# Reading the interface of a minibinder for a DUF433 protein

The starting design is a helical, 80-residue minibinder that rests its first and third helices against a bacterial DUF433 domain-containing protein.

Target sequence: MQYQKKYSNIITIEPGKRGGKPCIRGMRITVGDILGWLGAGTSIEEIIDDFPELTREDIQAALLFAADRDNGTLLMAA

Starting design: SEEAERLYKRLKMLVDALIAMLAEDDDRNNPEIREIKRKAEEYKAFVDYNRGRVTAGMKEELKKKIEELKKLYKVVVPDD

Backbone model:
Amino acid sequence: MQYQKKYSNIITIEPGKRGGKPCIRGMRITVGDILGWLGAGTSIEEIIDDFPELTREDIQAALLFAADRDNGTLLMAA
Amino acid sequence: SEEAERLYKRLKMLVDALIAMLAEDDDRNNPEIREIKRKAEEYKAFVDYNRGRVTAGMKEELKKKIEELKKLYKVVVPDD
């Protein structure tokens, strides 16, 4: 079946980095940062312009991770 | 103005995220990180002072501050 967790290869959790918050591929940018920027009206294109190292896939991964976390279906190991 | 408020919010979010990133850096032996922390606090003071005071006349100043702040991010979030 086509049950896929695209974010499992993108979202990282490292002790001591951003207080152990979920980050993008070991960068210091967190899922929370991306959510806050989007929520304040910054477009995906502006985020990538601000941080060219990010991809649309990275931002999608942050959204999917947050959605699973909020719905209680997060499957990543702590 | 709507554009000035949008730019202020963008600047505020960038400043807050940068400060959160820097809070975990050891700057005792890193004068570059110390300088970035000092600059980030200056942007924070600007943001705090202007809360609720943003005017249309500030658009170019806000754009300039955003571009300057993005340069600091290149040091903190390097592209290796």

The binder's Met13, Leu14, Ala17 and Tyr73 cover an aromatic patch formed by target Trp37 and Phe51. Its basic residues meet target Glu46, Asp49 and Asp50, while an acidic loop after helix 1 reaches target Arg18 and Arg28. Every structure and binding outcome described here is computed, not measured.

Each mutant is made from the best design so far and compared with it. Substitutions carry forward only where stated.

## R10E

Binder Arg10, on helix 1, packs against target Glu46 and forms salt bridges with Glu46 and Asp50. With R10E, does the binder become less sticky toward the target?

Result: Yes, it is predicted to be less sticky. No reliable bound arrangement emerges, probably because glutamate brings negative charge to an already acidic patch.

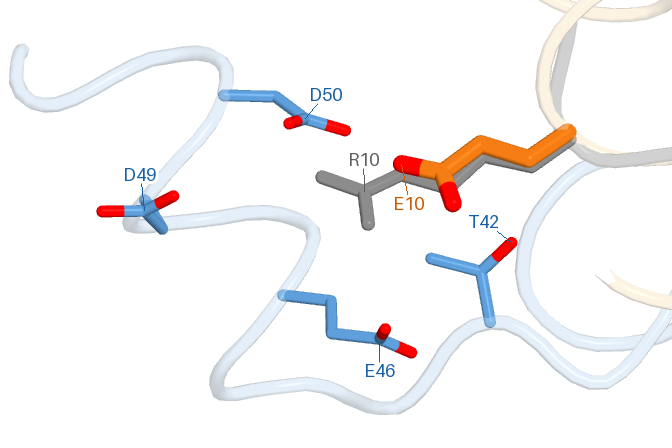
R10E laid onto the earlier pose, with the old side chain gray, the new one orange, and target Thr42, Glu46, Asp49 and Asp50 blue. Only one of the repeated predictions is pictured each time, with dashes for its possible hydrogen bonds; some don't hold up in repeat predictions, and the text doesn't count them.

## M21Q

Binder Met21, on helix 1, lies against target Arg18, Arg28 and Ile29. Does M21Q help or harm binding?

Result: It harms predicted binding, and the binder's placement becomes uncertain. Glutamine is similar in length, but its polar amide likely suits isoleucine and the arginines' hydrocarbon stems less well.

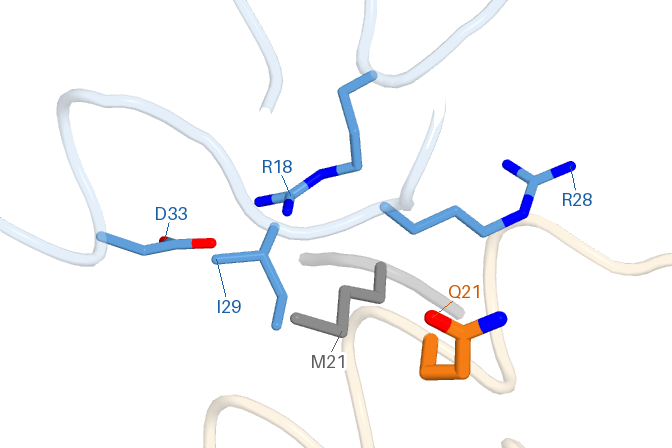
M21Q beside target Arg18, Arg28, Ile29 and Asp33.

## P78L

Binder Pro78, in the tail after helix 3, only grazes target Glu53. Suppose P78L is introduced: what happens to binding?

Result: Little change is predicted, and the substitution is not kept. Leucine packs against target Met27 and Glu53, but other contacts shift, and binder Val76 loses its backbone hydrogen bond to target Arg28. Gains and losses may cancel.

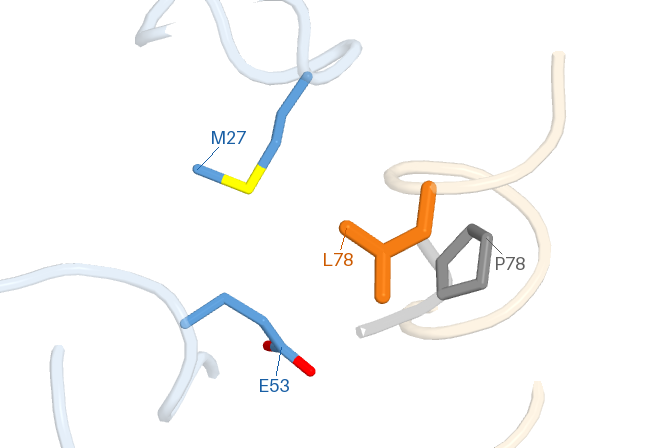
P78L beside target Met27 and Glu53.

## D25G

Binder Asp25, in the loop after helix 1, forms a salt bridge with target Arg28. Does D25G compromise recognition of the target?

Result: Yes, predicted recognition suffers, with no dependable docking. Glycine removes the charge and loosens the backbone, and either could contribute.

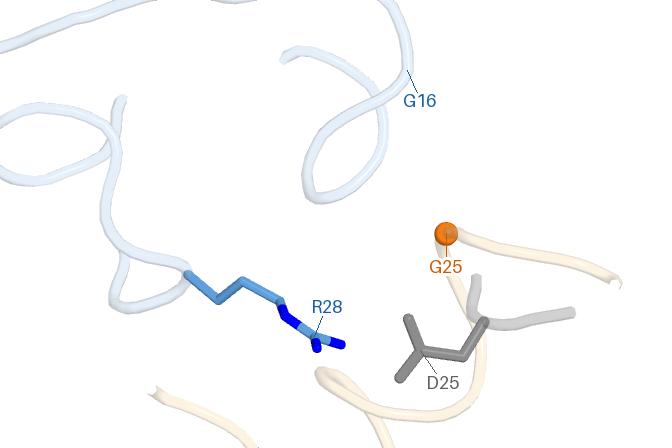
D25G laid onto the earlier pose, near target Gly16 and Arg28.

## K70Y

Binder Lys70, on helix 3, forms salt bridges with target Asp49 and Asp50. Is the K70Y mutant less sticky?

Result: Yes, it is expected to be less sticky, and it finds no convincing position on the target. A bulky, neutral ring is probably a poor replacement for a positive charge beside these aspartates.

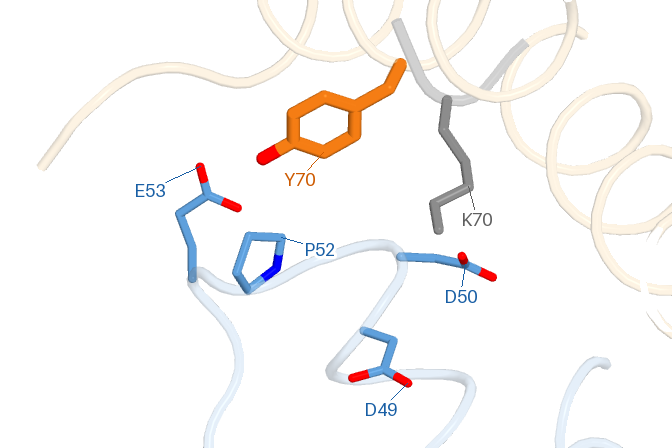
K70Y with target Asp49, Asp50, Pro52 and Glu53.

## A17D and V77W

Binder Ala17, on helix 1, sits against target Trp37, and binder Val77, on helix 3, against target Ile29. Do A17D and V77W together help or harm binding?

Result: They greatly harm predicted binding, leaving no trustworthy model of the complex. Aspartate may bury a charge against the aromatic ring, and tryptophan may crowd valine's site, but neither is tested alone.

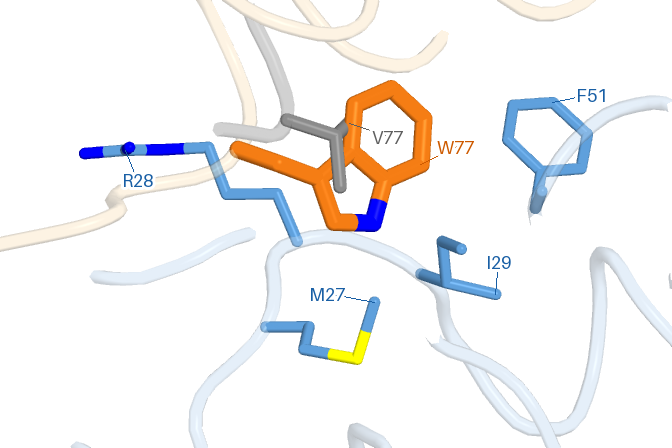
V77W among target Met27, Arg28, Ile29 and Phe51.

## L14P

Binder Leu14, within helix 1, packs against target Phe51. Suppose L14P is introduced: how does binding respond?

Result: It is predicted to weaken, and the binding geometry is unresolved. Proline lacks the backbone amide hydrogen that a helix needs, so it likely distorts helix 1 besides removing leucine's nonpolar contact.

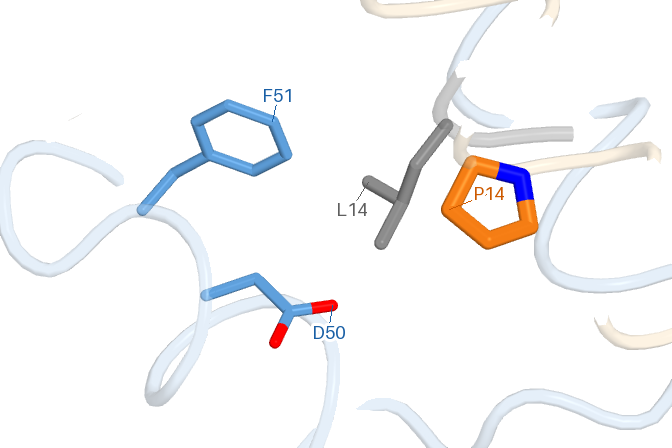
L14P laid onto the earlier pose, by target Asp50 and Phe51.

## A20W

Binder Ala20, on helix 1, makes only glancing contact with target Arg18. Does A20W compromise recognition?

Result: Yes, modelled recognition is compromised, and the binder cannot be placed with confidence. There may be too little room for tryptophan beside this target loop.

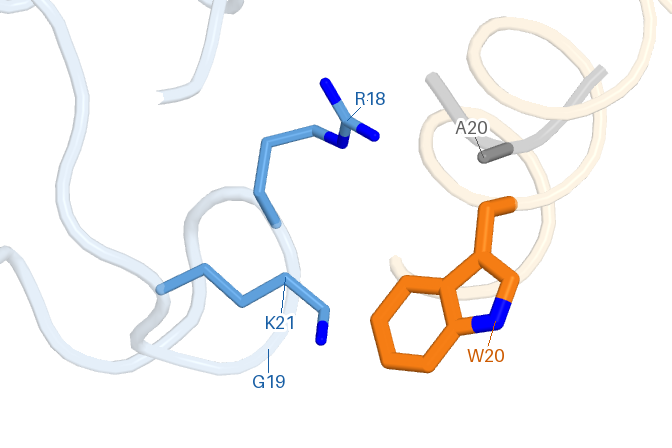
A20W near target Arg18, Gly19 and Lys21.

## E24S

Glu24, in the binder's acidic loop, rests against target Arg18 and hydrogen-bonds to its backbone. With E24S, does the binder become less sticky?

Result: Yes, less sticky by prediction, with no well-defined bound position. In this design, short, neutral serine may be unable to engage the target's basic loop.

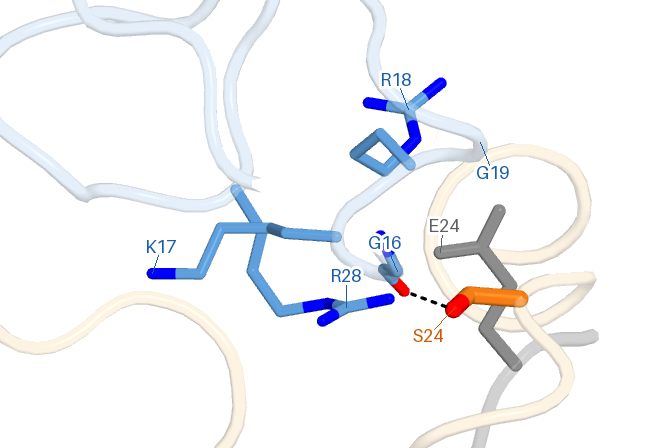
E24S with target Gly16, Lys17, Arg18, Gly19 and Arg28.

## D79A

Asp79, in the binder's tail, lies against target Glu53, which is also acidic. Does D79A help or harm binding?

Result: It helps predicted binding, and D79A is carried forward in the best design so far. Alanine packs against target Gly26. Elsewhere, binder Glu24 gains a backbone-to-backbone hydrogen bond with target Arg18, while binder Val76 loses its bond to target Arg28.

Relief of charge repulsion plausibly contributes. However, P78L also separates these acids without a predicted benefit, so the new contacts may matter too.

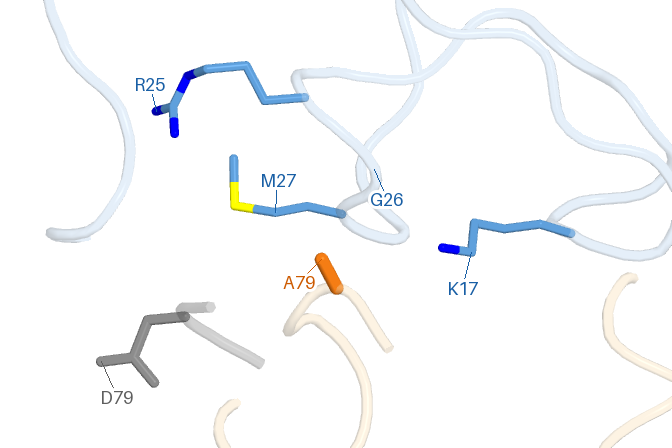
D79A, with the old binder laid onto the new pose, near target Lys17, Arg25, Gly26 and Met27.

## D25I and D80P

In the best design so far, binder Asp25 and the terminal Asp80 both form salt bridges with target Arg28, and Asp25 also packs against it. Suppose D25I and D80P are introduced: what happens to binding?

Result: It is expected to weaken. Ile25 still lies against target Arg28, while Pro80 merely brushes target Glu53. Binder Glu24 trades its salt bridges with target Arg18 and Lys21 for pairing with target Arg28. Lost charge pairing is a likely cause, though the substitutions' effects cannot be separated.

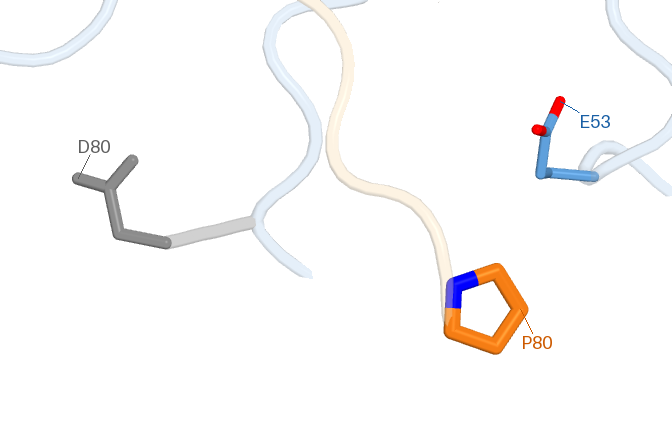
D80P, with the old binder laid onto the new pose, near target Glu53.

## A20Y and D25A

Binder Ala20 lightly touches target Arg18, and binder Asp25 packs and pairs with target Arg28. Do A20Y and D25A compromise recognition?

Result: Yes, predicted recognition is severely compromised, and no credible complex emerges. Crowding and a lost salt bridge could both contribute, echoing A20W and D25G.

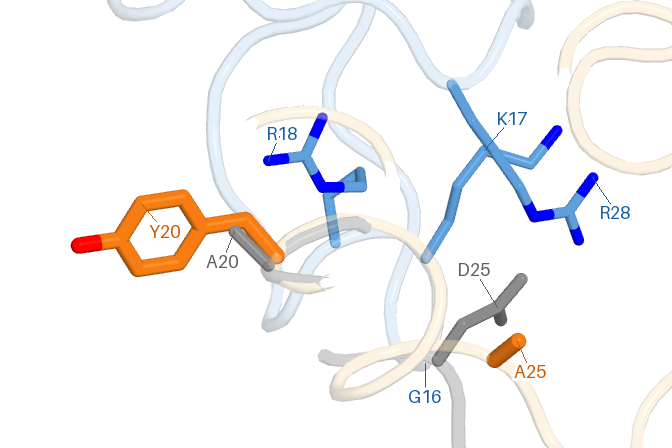
A20Y and D25A laid onto the earlier pose, with target Gly16, Lys17, Arg18 and Arg28.

## E24D

Binder Glu24 now packs and forms salt bridges with target Arg18 and Lys21, and its backbone hydrogen-bonds to those of target Arg18 and Gly19. Is the E24D mutant less sticky?

Result: Yes, it is computed to be less sticky. Asp24 only skims the target, and binder Asp25 and Arg28 stop packing against the target's Arg28. Aspartate keeps the charge but is a carbon shorter, so reach may matter in this setting.

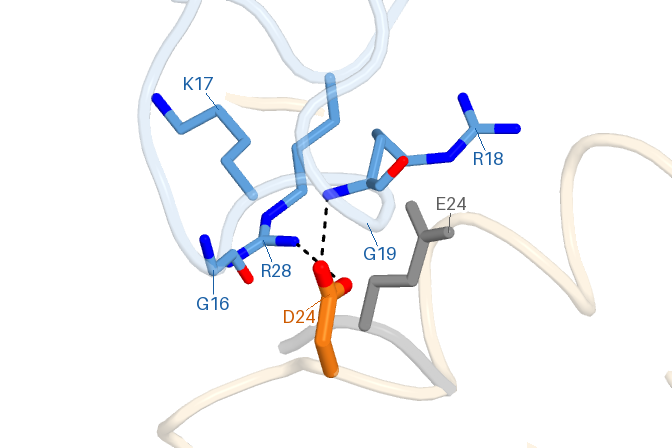
E24D, with the old binder laid onto the new pose, near target Gly16, Arg18, Gly19 and Arg28.

## R10L and K70N

Binder Arg10 now forms salt bridges with target Asp49 and Asp50, while binder Lys70 packs and pairs with Asp50. Do R10L and K70N help or harm binding?

Result: They harm predicted binding badly, and the binder has no assured placement. Their individual shares are unknown, but as with R10E and K70Y, the acidic patch appears to need positive partners.

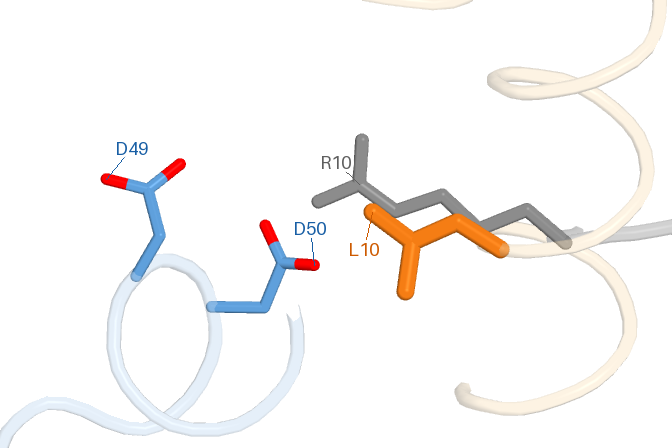
R10L facing target Asp49 and Asp50.

## D27Q and A79H

Binder Asp27, in the acidic loop, touches target Gly16, and binder Ala79 sits against target Gly26. Suppose D27Q and A79H are introduced: what becomes of binding?

Result: It is predicted to weaken sharply. Gln27 packs against target Arg28, and His79 stays against Gly26. Binder Arg28 loses its contact with the target's Arg28, and binder Glu24 gives up its backbone pairing with target Arg18 while gaining a hydrogen bond to Gly19. These shifts do not clearly explain so large a drop or single out either substitution.

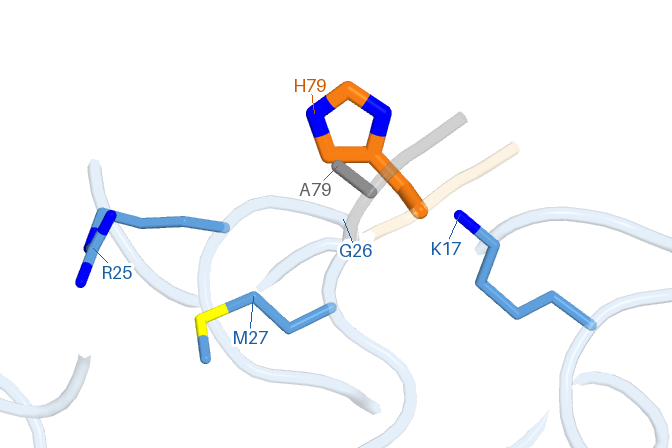
A79H with target Lys17, Arg25, Gly26 and Met27.

## R6S and E24D

Binder Arg6, on helix 1, forms a salt bridge with target Glu46, and binder Glu24 engages target Arg18, Gly19 and Lys21. Do R6S and E24D compromise recognition?

Result: Yes, predicted recognition is much poorer. Ser6 makes no lasting target contact, although Asp24 here retains the salt bridges to Arg18 and Lys21. Binder Val77 loses its backbone hydrogen bond with target Arg28 as binder Met21 gains such a bond. The pair fares worse than E24D alone, suggesting an added cost from losing Arg6.

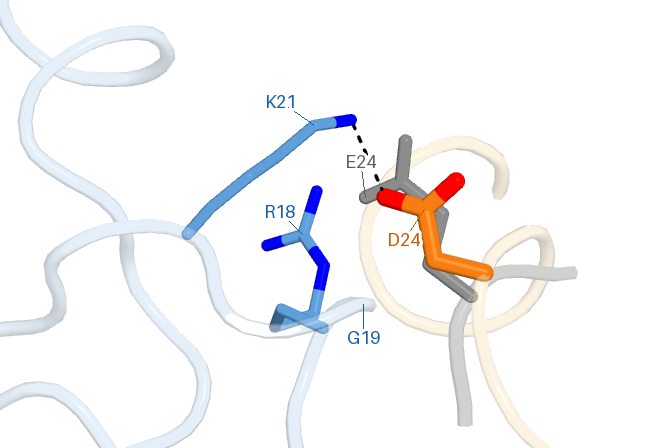
E24D beside target Arg18, Gly19 and Lys21.

## E24D and Y73L

Binder Glu24 engages target Arg18, Gly19 and Lys21, and binder Tyr73, on helix 3, packs against target Phe51. With E24D and Y73L, does the binder become less sticky?

Result: No, it is predicted to become far stickier, and both substitutions are kept. Leu73 still meets target Phe51, while Asp24 has no persistent target contact. Binder Met21 gains a backbone hydrogen bond to target Arg28 but stops packing against Arg18. Binder Val77 gains contact with target Glu53, and binder Asp80 loses its salt bridge.

Since E24D alone is unfavorable, the gain points to Y73L, at least alongside Asp24. The smaller leucine may let helix 3 settle better against the target, although the contacts do not establish this.

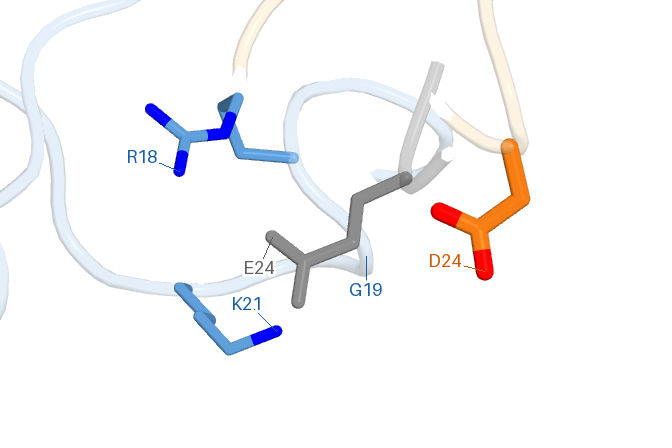
E24D with target Arg18, Gly19 and Lys21.

## The design with E24D, Y73L and D79A

The best design overall carries E24D, Y73L and D79A. It is predicted to bind far better than the start, with a confidently modelled interface.

Final design: SEEAERLYKRLKMLVDALIAMLADDDDRNNPEIREIKRKAEEYKAFVDYNRGRVTAGMKEELKKKIEELKKLLKVVVPAD

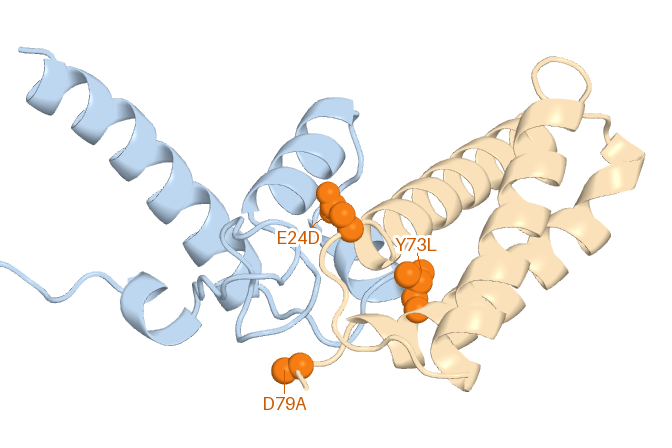
The whole final complex, with the target pale blue, the binder pale orange, and the side chains changed by E24D, Y73L and D79A as orange spheres.

## What this target wants from a binder

The predictions favor a nonpolar center: binder Met13 against target Trp37, Leu14 and Leu73 against target Phe51, and Val77 against target Met27 and Ile29. Binder Met21 and Val77 also hold target Arg28 through backbone hydrogen bonds.

Around that center, they favor complementary charges. Binder positions 10 and 70 do best with positive side chains facing target Asp49 and Asp50, and Arg6 appears worth keeping. An acidic binder loop suits target Arg28, with Asp25 supplying the salt bridge at the start and Asp26 in the final design. Position 24 depends on context, since shortening its glutamate is unfavorable except alongside Leu73. Small, neutral alanine suits binder positions 20 and 79, beside the target's loops.

The predictions argue against acids facing the target's acids, proline within helix 1, aromatic bulk at binder position 20, and a polar amide in place of Met21.